# Designing a minibinder for a Streptomyces expansin

The target is an expansin EXLX1 family cellulose-binding protein from Streptomyces.

Target sequence: MPPRRRRPRTAGLRPDRRPRGRPGAHHLDAGEPGPRRTRLRYKEGSTQWWCGIQVRNHRNPVATLEVRTGTTWRQLPRQEYNYFVSADGAGCGSDIRVKDIHGQTLTDTGIALTPNVDQPGRAQFTKR

Starting binder: QDFDAALRMFRRLSRRKQREMLRELRRLARAGQTRFYGPGAIVYQLTPEEMRRLVREAERILA

Folding the sequences together gives this model.
Amino acid sequence: MPPRRRRPRTAGLRPDRRPRGRPGAHHLDAGEPGPRRTRLRYKEGSTQWWCGIQVRNHRNPVATLEVRTGTTWRQLPRQEYNYFVSADGAGCGSDIRVKDIHGQTLTDTGIALTPNVDQPGRAQFTKR
Amino acid sequence: QDFDAALRMFRRLSRRKQREMLRELRRLARAGQTRFYGPGAIVYQLTPEEMRRLVREAERILA
């Protein structure tokens, strides 16, 4: 998961707003542009028998998506329109783990199997 | 017709799978969605009225 975020300073931008509380913390975490959270969407028609999962609002290109199956993770193939598909229903409605092209990983639990609804993820990739 | 096929599919499911599928069908009906995947990735396309009817028939089967 990305490092802890830094709070941005407000309007009137101070010349140096870089807090020193977090060694190795990305300066960009506190003031990164773009959406604060990824979104996850199940494709229309998704059920326990077949589902498609799309990552939206991601700051960086998505490389892989995995779903939890029991105690393991299963990588889903990317299909048209960047839906990642479970053609046998495995992991549909389960935890979702997404990795960007830079190796950053986000894991979301509690994403309901509800088609055609954008659901907020818990976090966002650090822009790179 | 897809309604008849969907109902036949539902009847062949185990009791446990029927309960799970009914929950899914109710969600679809509430959201106004009429297309869904069943076993074997078979797609069913119903009208809104047929979707509501499928839910009612599924409820009767599980009553």

Every structure here, and every verdict on whether binding rises, falls or holds, is computed rather than measured.

## Mutant 1

Do the binder mutations E24->K and Y37->E make it less effective in the model? Yes, far less, with no dependable pose. In the starting design, E24 lies against target T47 and Q48 and hydrogen-bonds to the Q48 backbone. Binder Y37 rests on target G45 and W50, its backbone hydrogen-bonding to G45 and T47. Either the charge reversal or the lost ring could be responsible.

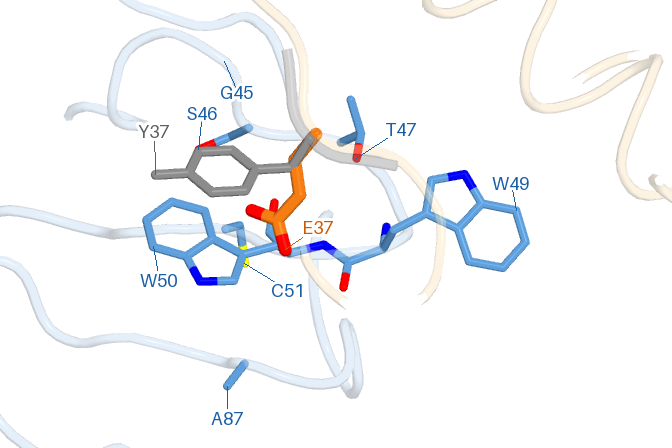
Y37->E overlaid on the earlier pose near target G45, T47 and W50, with the old side chain gray, the new one orange and target residues blue. Throughout, dashed lines are the polar contacts of just the one model drawn; the description keeps to bonds found in a majority of the models.

## Mutant 2

Say we engineer Y37->T and P39->M into the binder: is a gain, a loss or no real change predicted? A large loss, again without a reliable pose. Binder P39 normally sits against target W49, so both mutations replace rings that meet a target tryptophan. Small threonine and flexible methionine may be poor substitutes.

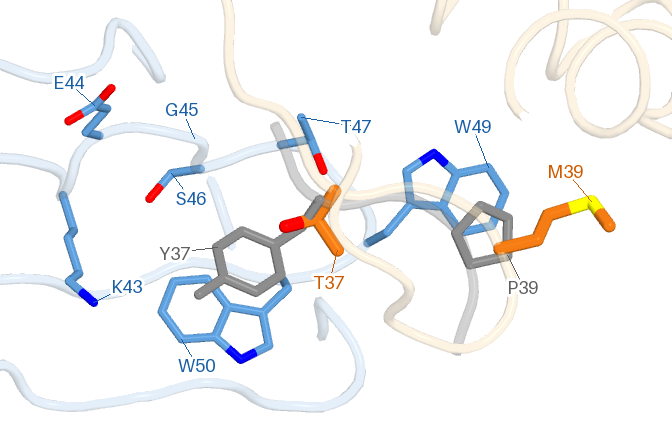
Y37->T and P39->M overlaid on the earlier pose beside target G45, W49 and W50.

## Mutant 3

Is the mutant with R35->I and A41->D expected to bind worse? Yes, worse. Isoleucine removes a positive charge near target K43, but only grazes E44 and G45. Binder D41 presses against target W50 and hydrogen-bonds to it, where alanine hardly reached. Yet the pose shifts: binder L13 leaves target W49, and binder R8 approaches the like charge of target R5. These costs may outweigh the new bond.

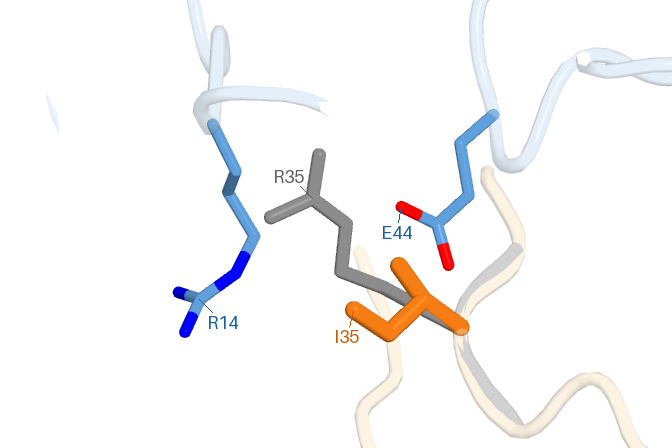
R35->I near target R14 and E44, with the old binder overlaid on the new pose.

## Mutant 4

What happens to modelled binding if we introduce R35->L and Y37->F? It drops sharply, and no trustworthy pose emerges. Leucine removes the charge near target K43, while phenylalanine keeps the ring and loses only a hydroxyl. The former contacts do not explain so large a fall.

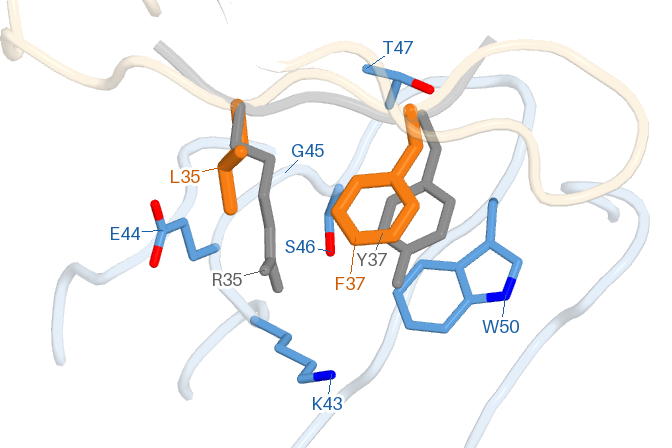
R35->L and Y37->F overlaid on the earlier pose near target K43, G45 and W50.

## Mutant 5

What would you expect M9->Q to do to binding strength? The prediction is that it weakens. Neither side chain, on the binder's first helix, makes steady contact with the target, and binder F36 even gains contact with target T47. The contacts leave the decline unexplained.

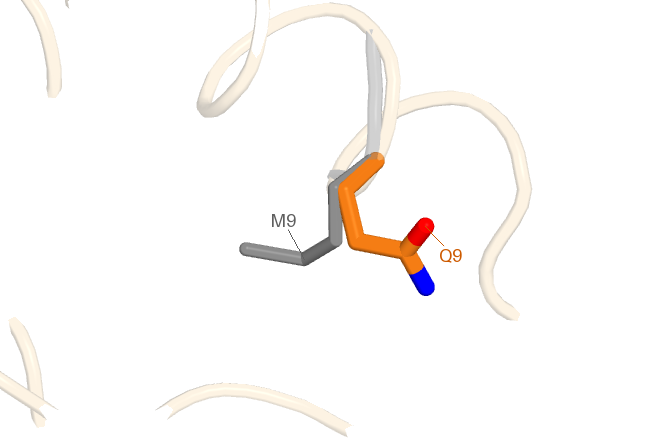
M9->Q with the old binder overlaid on the new pose and no target residue close enough to draw.

## Mutant 6

Do R27->Q and Y37->F reduce predicted affinity? No, it seems steady, and the starting design remains the best design so far. Binder position 27 only brushes target L113 and T114 either way. F37 keeps tyrosine's backbone bonds and its contacts with target G45 and W50. The hydroxyl looks dispensable here, which points to R35->L, or the combination, as the trouble in mutant 4.

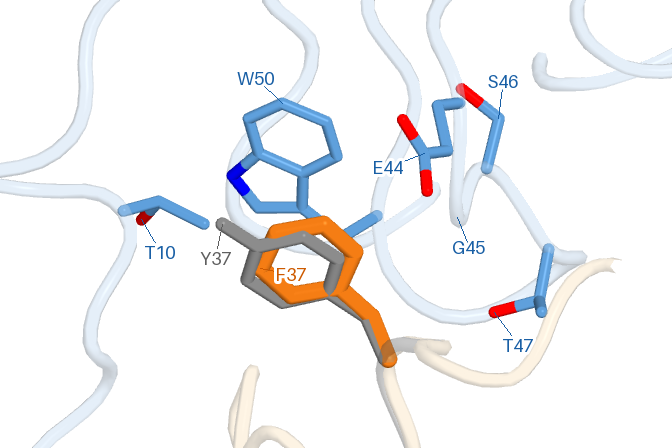
Y37->F near target G45, T47 and W50, with the old binder overlaid on the new pose.

## Mutant 7

Do E24->N and G38->V make the modelled binder less effective? Yes, far less, and its placement becomes uncertain. Asparagine may be too short to reproduce glutamate's hold on target T47 and Q48. Valine adds a branched side chain where glycine skims target W49, and could crowd the binder's first strand.

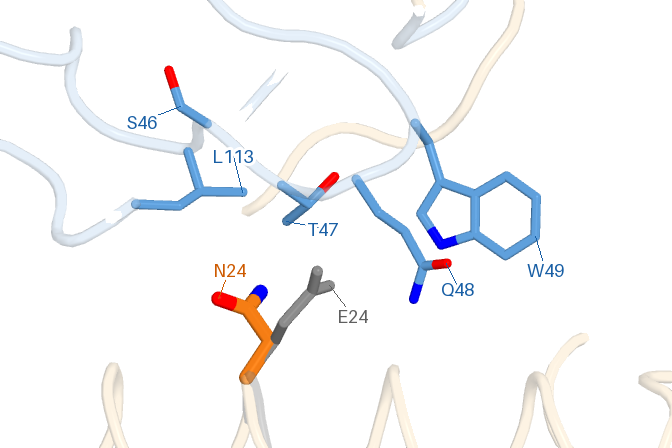
E24->N overlaid on the earlier pose near target T47, Q48 and L113.

## Mutant 8

Suppose we make L28->F and A41->G: does the model show a gain, a loss or no real change? A large gain, and this becomes the best design so far. On the binder's second helix, L28 scarcely reached target P115, whereas F28 lies against G45, T47 and P115, bridging two target loops. A flat ring suits the exposed backbone of a glycine and the ring of a proline. Binder G41 only brushes target W50, and binder Y37 gains a hydrogen bond to target K43. The phenylalanine is the more visible explanation, though neither mutation is tested alone.

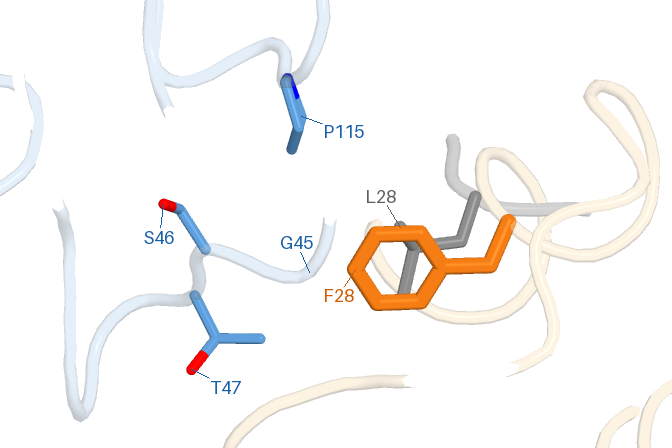
L28->F beside target G45, S46, T47 and P115.

## Mutant 9

Is the E20->K and F36->L mutant predicted to bind worse? No, about equally, so we keep mutant 8. Binder K20 settles against target Q48, which glutamate only grazed, and binder R35 gains contact with target E44 and G45. However, L36 covers target G45 less well than phenylalanine, and binder Y37 loses its bond to target K43. The gains and losses may cancel.

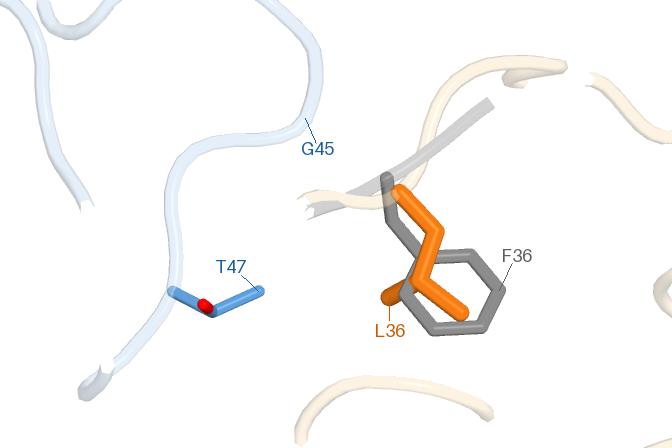
F36->L beside target G45 and T47.

## Mutant 10

What happens to predicted binding with K17->Y and G41->L? It falls steeply. Binder K17 lay against target W49, but tyrosine merely brushes Q48. Leucine adds contact with target W50, while the bond from binder Y37 to target K43 disappears. As in mutant 3, a larger residue at 41 accompanies a loss, suggesting limited room, although both mutants carry a second mutation.

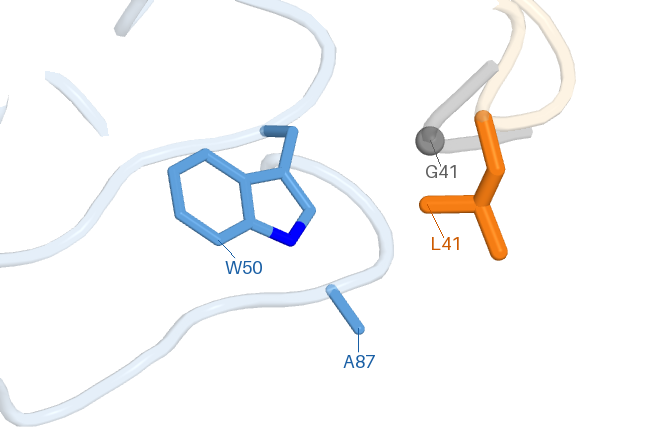
G41->L beside target W50 and A87.

## Mutant 11

What should F28->H and Q33->F do to binding strength? Probably weaken it, according to the model. Binder F33 makes fuller contact than glutamine with target E44, P115 and N116. But H28, while retaining target G45 and P115, loses T47, and binder Y37 loses its bond to target K43. The smaller, more polar ring may fill the space between the loops less well.

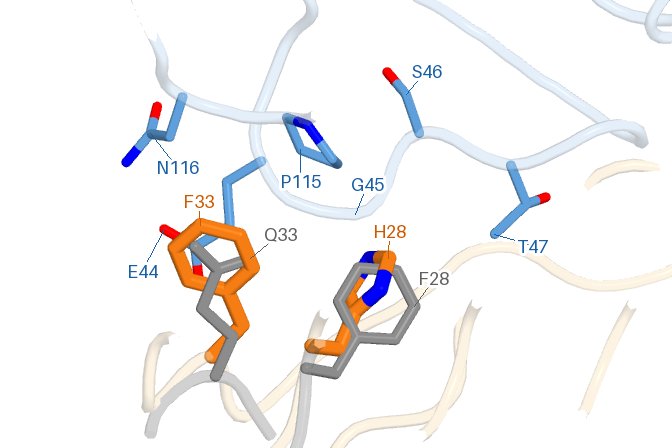
F28->H and Q33->F near target E44, G45, T47, P115 and N116.

## Mutant 12

Does M9->Q, now made on mutant 8, reduce predicted affinity? No, affinity seems to increase, giving a new best design so far. Glutamine rests against target W49, where methionine had no steady contact. Binder K17 and M21 also gain contact with target Q48, with K17 adding a backbone hydrogen bond. The same mutation hurt in mutant 5, so its value appears to depend on the setting that F28 and G41 provide.

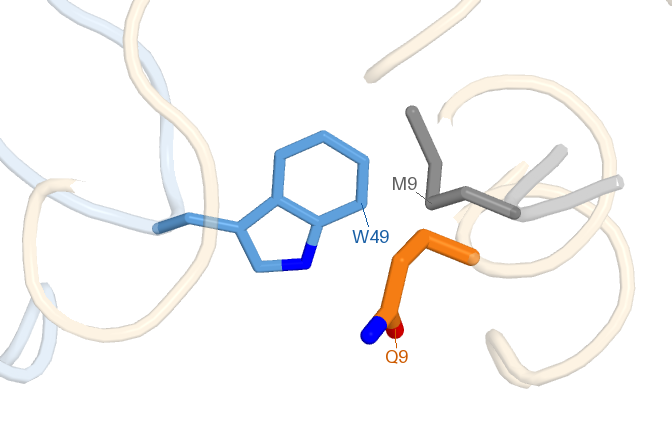
M9->Q beside target W49.

## Mutant 13

Do K17->E and P39->E render the binder less effective in the prediction? Yes, much less. Binder E17 gives up lysine's contact and bond with target Q48 and moves against W49, which E39 now hardly reaches. Binder Q9 loses target W49 and binder M21 loses target Q48, although binder E20 gains Q48. Two carboxylates may be poor company for a tryptophan's nonpolar face.

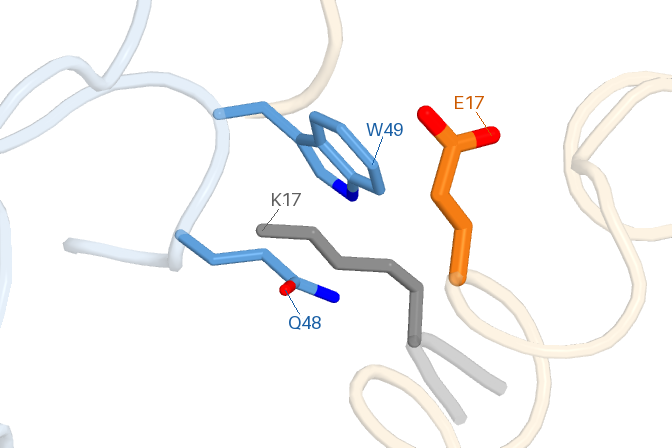
K17->E beside target Q48 and W49.

## Mutant 14

Say we try F28->P and P39->H: is the computed result a gain, a loss or no real change? A large loss. Binder P28 retains target P115 but loses G45 and T47, and proline may distort the helix. H39 still meets target W49. Elsewhere, binder Q9 leaves target W49, and binder K17 and M21 no longer nestle against target Q48, despite a new K17 hydrogen bond to it. Losing the bridging ring is a plausible cause.

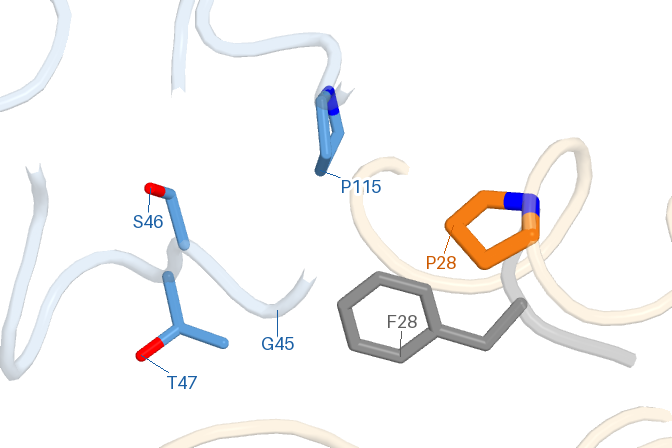
F28->P beside target G45, T47 and P115.

## Mutant 15

Is the Y37->H mutant expected to bind worse? Yes, far worse. Histidine keeps the backbone bonds and the contacts with target G45 and W50, but lacks the bond to K43. Binder Q9 also loses target W49, and binder K17 loses target Q48. Mutant 9 lost the K43 bond at no net cost, so the ring's size and hydrophobicity may matter more, perhaps by seating the whole binder.

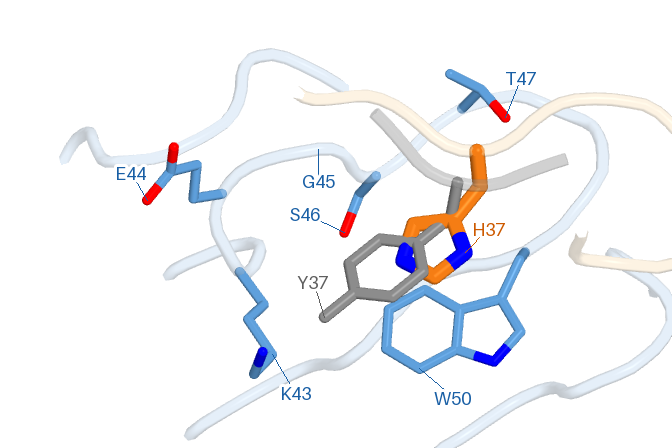
Y37->H near target K43, G45, T47 and W50.

## Mutant 16

What happens to modelled binding when we introduce A6->V and R23->A? It increases, making this the best design so far. Binder V6 reaches target W49, where alanine made no steady contact, adding nonpolar surface against the tryptophan. Binder position 23 has no lasting target contact before or after. Valine is the likelier contributor, although the helix-friendly alanine could help indirectly.

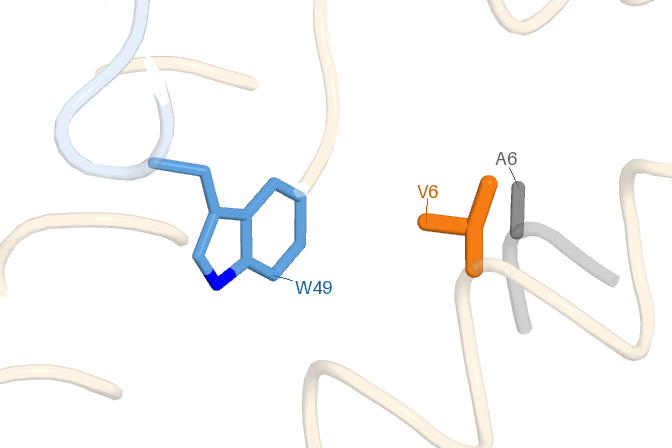
A6->V beside target W49.

## Mutant 17

What would you expect E24->Q to do to binding strength? Probably nothing, the model says, so mutant 16 stays. Glutamine keeps contact with target T47 and trades glutamate's hydrogen bonds with Q48 for one to the S46 backbone. Binder R27 loses its bond to the target L113 backbone. A negative charge at 24 thus seems optional, while a polar side chain of this length suits the site.

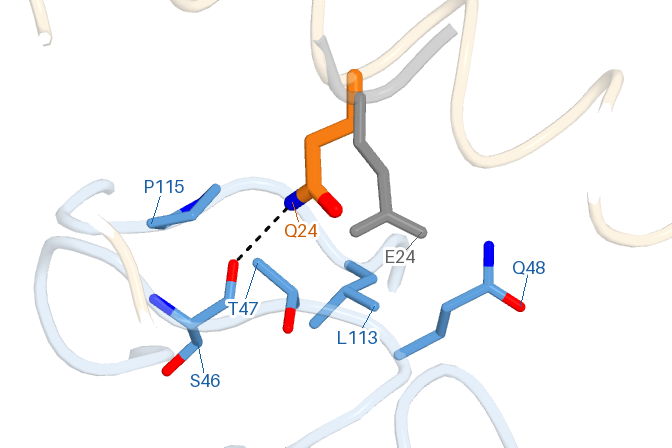
E24->Q near target S46, T47, Q48 and L113.

## Mutant 18

Do F10->K and Y37->F reduce predicted affinity? Yes, greatly, leaving no credible pose. Binder F10 only grazes target W49, but a charge in its place might disturb the binder's own fold. Y37->F was tolerated in mutant 6, though it now removes a hydroxyl at a position that bonds to target K43. Either mutation could contribute.

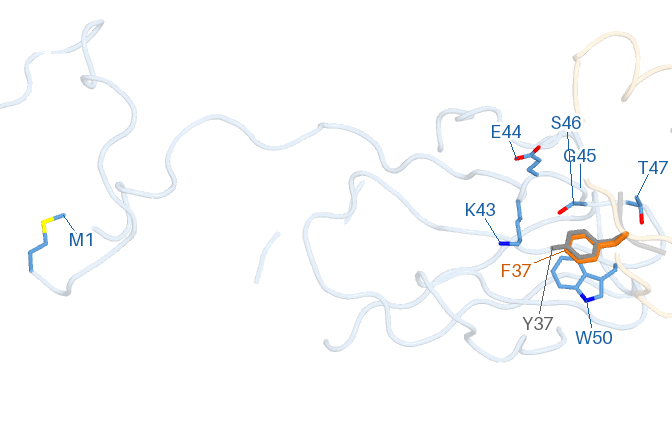
Y37->F overlaid on the earlier pose near target K43, G45, T47 and W50.

## What this target wants

The best design overall is mutant 16, which carries A6->V, M9->Q, R23->A, L28->F and A41->G. It is predicted to bind far better than the starting design, with a confidently modelled interface.

Final binder: QDFDAVLRQFRRLSRRKQREMLAELRRFARAGQTRFYGPGGIVYQLTPEEMRRLVREAERILA

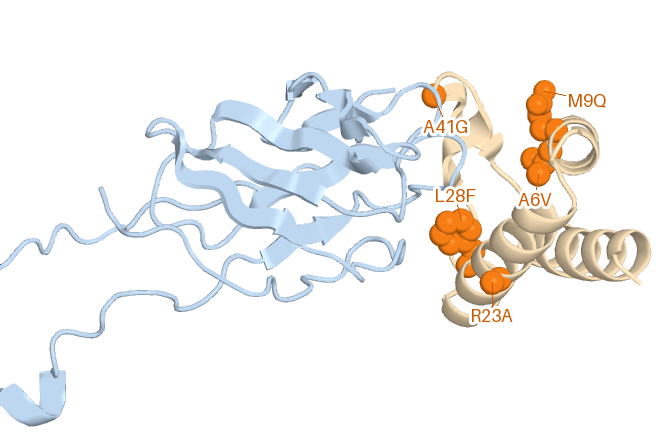
The whole final complex, with the target pale blue, the binder pale orange and side chains that differ from the start as orange spheres.

The predictions favor a binder that grips the target loop from K43 to W50 and reaches across to the loop holding L113 and P115. Binder position 37 anchors it, with backbone bonds to target G45 and T47 and a large aromatic ring against W50. Tyrosine is the safest choice there and can also bond to K43. At binder position 28, they favor phenylalanine spanning target G45, T47 and P115, with binder F36 alongside.

They also favor surrounding target W49 with uncharged, mostly nonpolar side chains: binder V6, Q9, L13, M21 and P39. Around target T47 and Q48, they support binder K17 and either glutamate or glutamine at 24.

The clearest thing to avoid is histidine at 37. Evidence from paired mutations also cautions against other small or charged residues there, smaller rings at 28, bulk at 38 or 41, acids at 17 and 39, lysine at 10, and aliphatic replacements for R35.